The target is a ZapC domain-containing cell division protein from Succinivibrio: MIINPSHNCTWSYNNGKLVINLTTDDGESYQLDTNYRVDDLDVRPENNEPFCVFDANLLTEYQDGISKLISDEGTVLSIGLRAVACMRFARVGCPYSKFFTPVSSRQIVPGKGMFVNIYSKNGNYGHCIVLDEKDADGLVRLMLLSEELEVMENRGFSNGMMIRVAPEYVCRYEEHMLKYA

The binder, a 72-residue minibinder, starts as: NERKERTARLTKRALNMMEFVLDKEADPDLKSRLFNHLRSKAADLLEELRGYNDDEVRALRARFRALVRRSQ

Computed backbone of the complex, before any changes:
């Protein structure tokens, strides 16, 4: 599914959640649930706020990165749109590097839209997409793609949460490279 | 083939973004920088498609030329 940003792509709200209204190339209209509740947002767009050029450019960059690993166009679009919502509107929290360990043999230079791994000190790992390779604090902004990532007892992240770490914690994407404790 | 189809989708996204920049960006410096970046990306993608002459690829090339012409 290919979106033309020149067609009515807008941010809006439905049942207390941020949603995106979009029209495909063949003229079908859809509403995507970002799954962000209003309370999860630091920045709240106006209802029916149209995509700006930065929204559209981020979406393009994220979709291009996601499509290297995922062939289903609906999934590429869905993850890409959630990543734009995350970067633009989600709560920006404290740095979380203390829960993670660098793995120097797996380190990579992060790039926007890249799938990456991060490894927790307790022996878990998460798949993420890079939202921003260097924010104002010099940190990498990631969105968690894994359903959950537990970093300590009763502490973790869920799908769609933003995680901020120093660049040395960002590792190449690998499936099936889990070491269980 | 799957690689050709993926490259065509990437090209179409880049062309859609080129069009959006021309239509929506009011700042001439940002418009120029963004458009030229996307033009370079689309040109590289179209070079990857150089062996194909089906209707889809020909349309992508024609659209690319039209957007470049429109930008001048």
């Amino acid at each position: 599914m290919i979106i033309n940003p020149s067609h009515n792509c807008t941010w809006s709200y439905n049942n207390g959640k941020l949603v995106i209204n979009l029209t495909t190339d063949d003229g079908e209209s859809y509403q995507l649930d970002t799954n962000y509740r209003v309370d999860d947002l630091d920045v709240r767009p106006e209802n029916n706020e149209p995509f700006c050029v930065f929204d559209a450019n981020l979406l393009t960059e994220y979709q291009d990165g996601i499509s290297k690993l995922i062939s289903d166009e609906g999934t590429v679009l869905s993850i890409g749109l959630r990543a734009v919502a995350c970067m633009r509107f989600a709560r920006v929290g404290c740095p979380y590097s203390k829960f993670f360990t660098p793995v120097s043999s797996r380190q990579i230079v992060p790039g926007k839209g890249m799938f990456v791994n991060i490894y927790s000190k307790n022996g878990n790992y998460g798949h993420c997409i890079v939202l921003d390779e260097k924010d104002a604090d010099g940190l990498v902004r990631l969105m968690l793609l894994s359903e959950e990532l537990e970093v300590m007892e009763n502490r973790g992240f869920s799908n769609g949460m933003m995680i901020r770490v120093a660049p040395e914690y960002v590792c190449r994407y690998e499936e099936h490279m889990l070491k269980y404790a | 083939n799957e690689r050709k189809e993926r490259t065509a989708r990437l090209t179409k996204r880049a062309l859609n973004m080129m069009e959006f920049v021309l239509d929506k960006e009011a700042d001439p410096d940002l418009k120029s920088r963004l458009f030229n970046h996307l033009r370079s990306k689309a040109a590289d993608l179209l070079e990857e498609l150089r062996g194909y002459n089906d209707d889809e690829v020909r349309a992508l090339r024609a659209r690319f030329r039209a957007l470049v012409r429109r930008s001048q």

All structures and binding effects here are computed predictions, not laboratory measurements. The site combines the target's N-terminal loop, the stretch from P50 to S67, and S71, E73 and V76 beyond it. The binder initially presents mostly helix 1. Its F20 rests against target P5, S6, C52, V53 and A56, its M17 lies on A56 and N57, and its N16 hydrogen-bonds to the backbone of I3. Binder R9 and K12 form salt bridges with target E73 and D25, respectively, while binder R13 and K41 both pair with target D64.

With M17->W and E25->F, predicted binding weakens sharply. Binder M17 lies on target A56 and N57, whereas the loop residue E25 only grazes V53. The variant has no reliable pose. A rigid indole may not fit where methionine bends into place, but either mutation could be responsible.

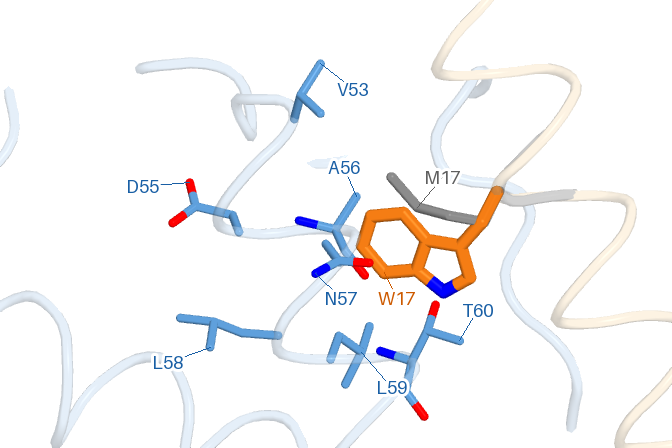
M17->W, laid onto the earlier pose near target A56 and N57, with the old side chain gray, the new one orange and target residues blue. Throughout, dashed lines are the polar contacts of just the one model drawn; the text counts only contacts that most of the models share.

Once F20->W is in the sequence, predicted affinity is much lower. The binder's phenyl ring sits between the target's N-terminal loop and C52, V53 and A56, and with tryptophan the model cannot place the binder convincingly. The larger ring probably exceeds the space available.

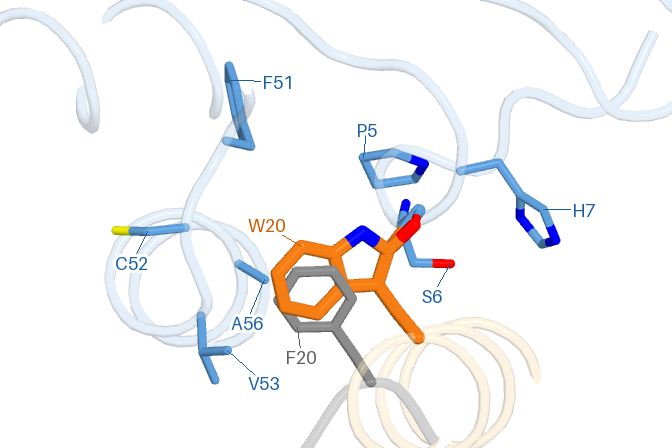
F20->W beside target P5, S6, C52, V53 and A56.

M17->Q with L34->M is predicted to be strongly unfavorable. Glutamine puts a polar amide where the binder meets target A56, and methionine replaces a helix 2 leucine that brushes V53. No dependable complex emerges, and the two effects cannot be separated.

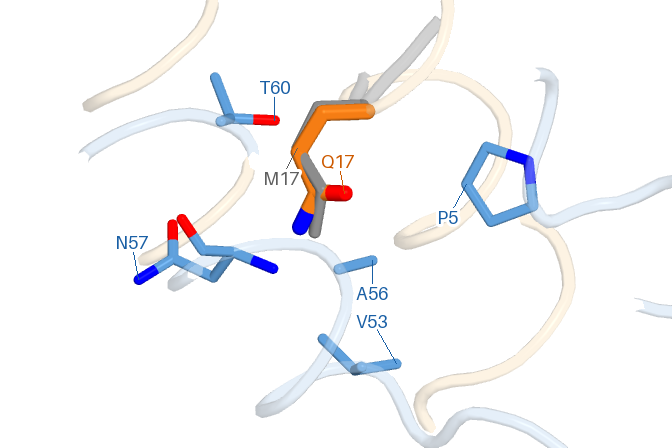
M17->Q near target V53, A56 and N57.

For L10->Y with E19->L, binding is expected to fall far below that of the best design so far, still the starting sequence. Binder L10 rests on target D64, and E19 skims N4 and S6. The pose becomes uncertain, perhaps from tyrosine's bulk or from losing a charge beside a polar loop.

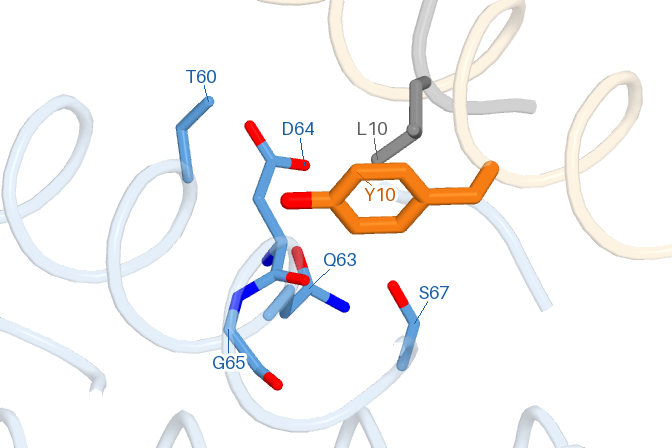
L10->Y, laid onto the earlier pose near target Q63, D64 and S67.

For L10->Q alone, the model expects binding to rise. Leucine lies against target D64, whereas glutamine makes only glancing contact with it. An amide may be a more comfortable neighbor for a carboxylate in this pose, though no new bond appears. Q10 is carried forward.

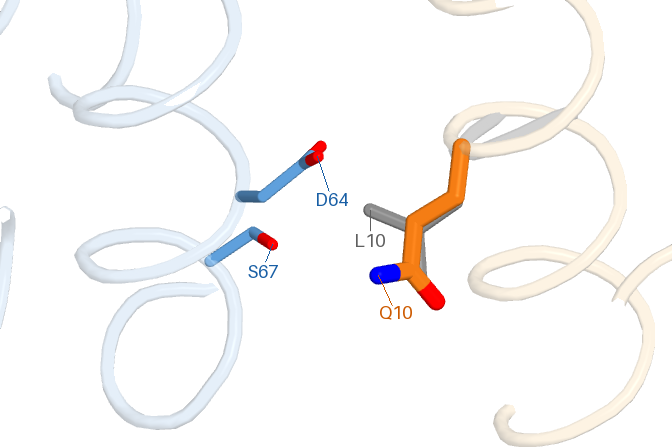
L10->Q near target D64 and S67.

Comparing R6->K plus G51->D with the best design so far, the predicted advantage goes to the variant. In helix 1, arginine only grazes target S67, but lysine hydrogen-bonds to its backbone. Binder position 51, in a loop, has no lasting target contact before or after. The new bond is a plausible explanation, although lysine is not tested alone. Both mutations stay.

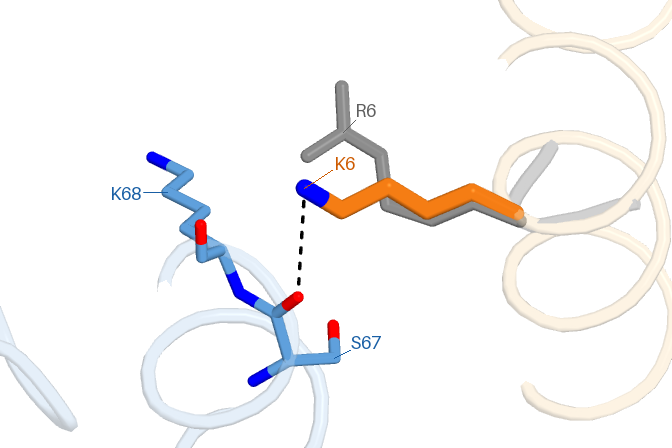
R6->K near target S67 and K68.

With R13->N, modelled binding weakens severely. Binder R13 lies along target Q63 and forms a salt bridge with D64. Asparagine has neither the reach nor the charge to do this, which may be why the variant finds no convincing pose.

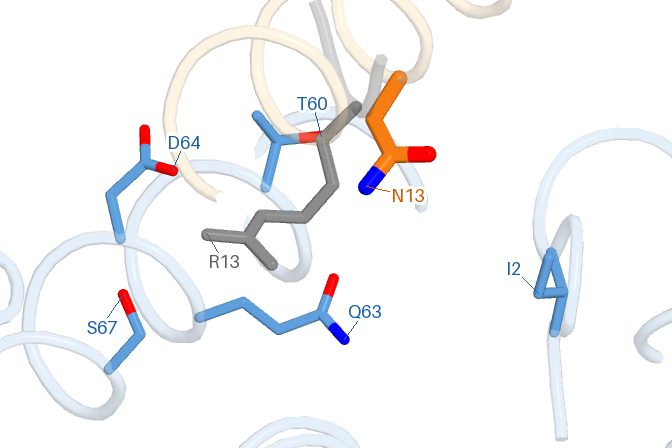
R13->N near target Q63, D64 and S67.

Once K24->F is in the sequence, predicted affinity is lower. This binder loop lysine hardly reaches target V53, while phenylalanine settles against both C52 and V53. The added contact does not explain the loss, and it shows that more hydrophobic packing need not help. Lysine stays.

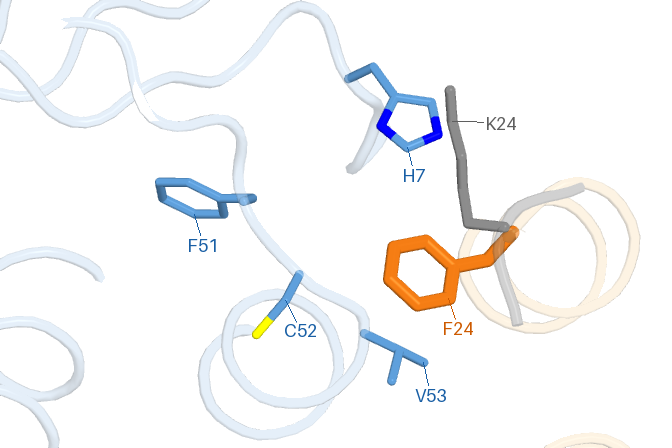
K24->F beside target C52 and V53.

Q10->L with E25->D is predicted to be favorable. The pose shifts: binder Q10, by now resting on target D64, gives way to a leucine that just brushes E73, and binder residue 25 loses its faint contact with V53. Binder K6 now hydrogen-bonds to the backbone of target S71 and lies against E73, and binder F20 gains F51. In exchange, binder R9 stops packing against E73, and R13 gives up both Q63 and its salt bridge to D64. This becomes the best design so far.

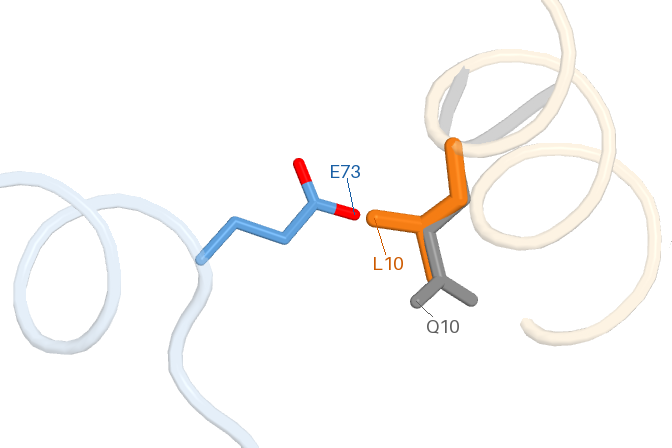
Q10->L near target E73, with the old binder laid onto the new pose.

For L10->F with L30->I, binding is expected to decrease greatly. Binder position 10 trades a marginal contact with target E73 for one with S67. In helix 2, L30 covers target V53, F54 and N57, but isoleucine holds none of them, and binder K6 also lets go of target S71 and E73. Isoleucine branches closer to the backbone and may lack the reach, though phenylalanine could share the blame.

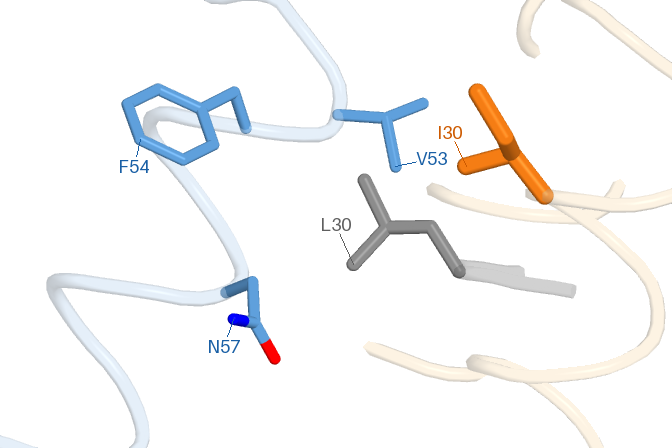
L30->I near target V53, F54 and N57.

For L10->Q in this newer background, the model expects binding to hold. Leucine only skims target E73, and glutamine has no steady partner, so the choice seems to matter little in the shifted pose. That points to binder E25->D as the source of the previous gain, presumably by an indirect route, since the aspartate makes no lasting target contact. L10 remains.

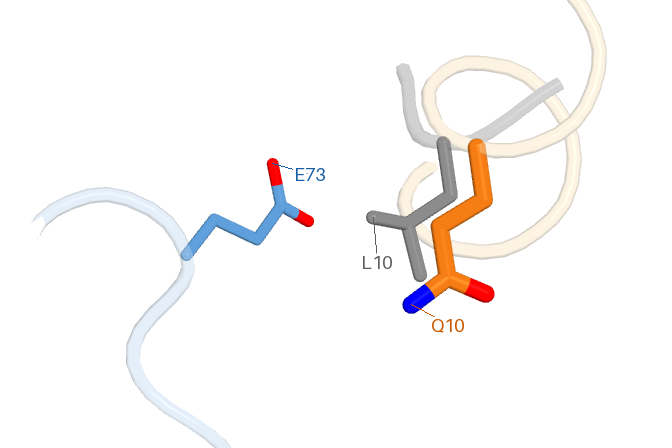
L10->Q near target E73.

Set F20->H with L34->M against the best design so far, and the prediction heavily favors the existing design. Binder F20 now contacts target S6, F51, C52, V53 and A56, and L34 lies across A56, N57 and T60. The variant cannot be placed reliably. Histidine is probably too polar for this largely hydrophobic patch, but methionine is not cleared of a role.

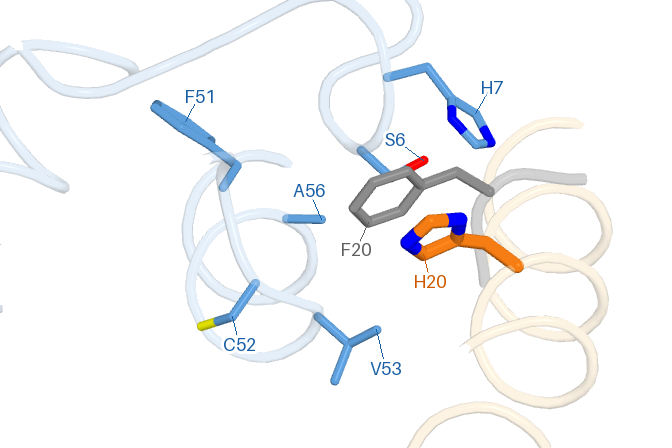
F20->H beside target S6, F51, C52, V53 and A56.

With S71->A in the binder's helix 3, predicted binding weakens. Neither side chain contacts the target steadily. Binder K6 does lose its packing against target E73, but the contacts do not reveal how so distant a change would cause that.

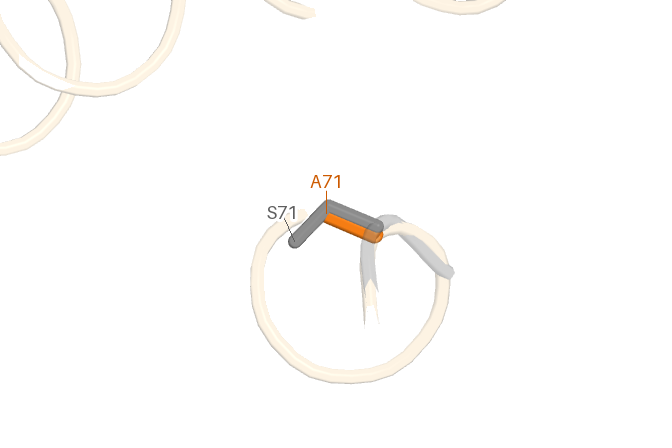
Binder S71->A, with no target residue close enough to draw.

Once D29->E is in the sequence, predicted affinity is essentially unchanged. This helix 2 position has no persistent target contact with either acid, and the charge is conserved, so little effect would be expected. The aspartate is retained.

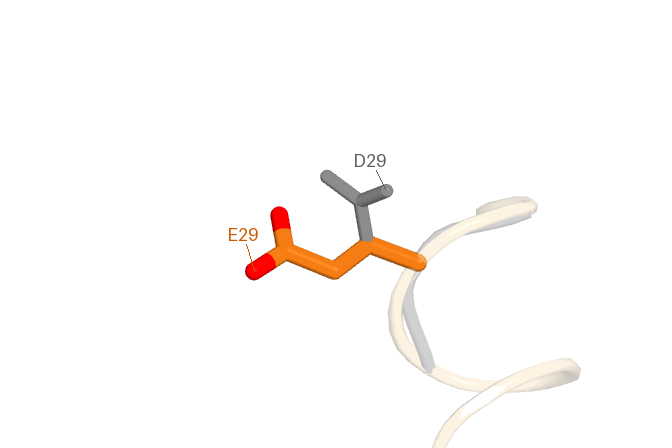
Binder D29->E, with no target residue close enough to draw.

K6->L with L34->E is predicted to be highly unfavorable. The first mutation removes the binder amine that bonds to the backbone of target S71, near E73. The second puts a carboxylate where leucine covers target A56, N57 and T60, and burying that charge would be costly. Either could account for the lack of a credible pose.

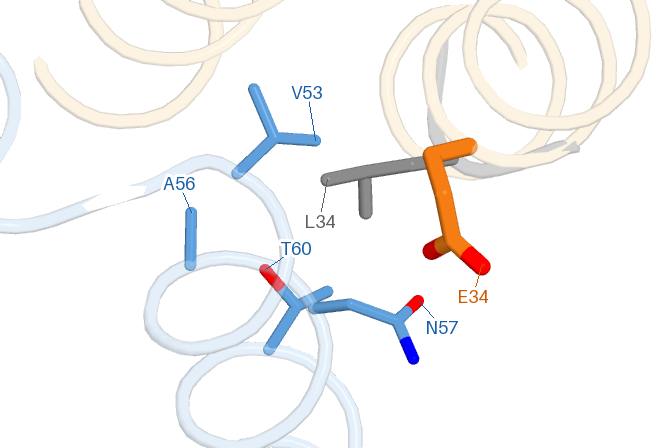
L34->E, laid onto the earlier pose near target A56, N57 and T60.

For A26->D, binding is expected to increase relative to the best design so far. The binder's loop alanine simply touches target V53, whereas aspartate lies against C52 and V53 and hydrogen-bonds to the V53 backbone. A short carboxylate is well suited to accept a bond from an exposed backbone NH, which is likely its role here. Helix 1 readjusts too: R9 packs on target E73 again, and R13 regains Q63 and bonds to S67, while K6 releases S71 and E73 and F20 leaves C52. D26 is carried forward.

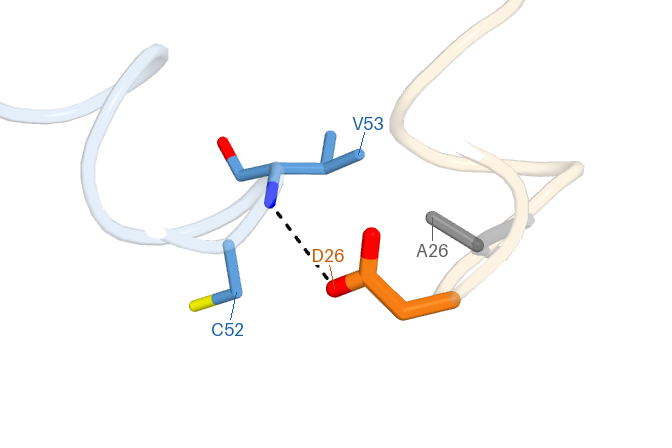
A26->D beside target C52 and V53.

For F20->V, the model expects binding to fall steeply. The binder's ring spans target P5, F51 and A56, but valine touches only S6. Binder K24 picks up F51, yet K12 and N16 both lose target I2, and N16 loses its bond to the I3 backbone. The ring therefore seems to brace helix 1 against the target's N-terminal loop.

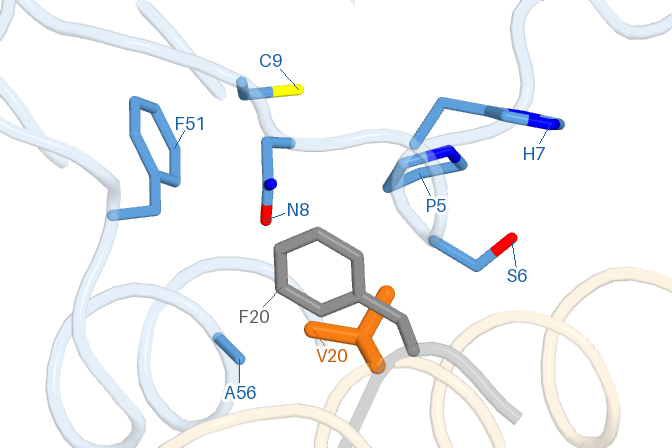
F20->V near target P5, S6, F51 and A56.

The best design overall carries R6->K, E25->D, A26->D and G51->D, with position 10 back at leucine. It has a confidently modelled interface and is predicted to bind far better than the start: NERKEKTARLTKRALNMMEFVLDKDDDPDLKSRLFNHLRSKAADLLEELRDYNDDEVRALRARFRALVRRSQ

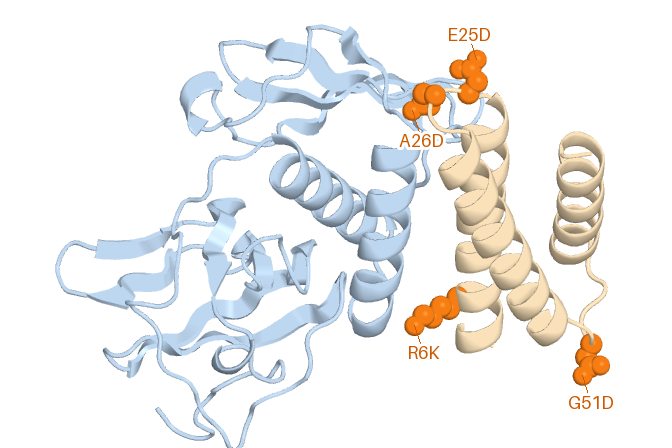
The final complex, with the target pale blue, the binder pale orange and side chains that differ from the start as orange spheres.

The predictions favor a hydrophobic center with polar anchors around it. Phenylalanine at binder position 20 fits target P5, F51 and A56, and both a larger and a smaller side chain do much worse. Binder M17 covers A56 and L59, L30 covers V53, F54 and N57, and L34 covers A56, N57 and T60. These three are best kept as they are, although the evidence against replacing them comes only from paired mutations.

At the rim, the predictions favor a long arginine at binder position 13, reaching target Q63 and S67, and an aspartate at 26 for the V53 backbone. Aspartate also appears preferable to glutamate at binder position 25. Lysine suits position 24 better than phenylalanine, and in the final model it bonds to target N8 and the F51 backbone. That model also has binder R9, K12 and K41 paired with target E73, D25 and D64, and binder N16 bonded to target D25 and the I3 backbone, though none of those four is varied. Binder position 10 accepts leucine or glutamine. What the predictions discourage is resizing the ring at 20, shortening the arginine at 13 and, less certainly, bringing polar or charged groups into the hydrophobic center.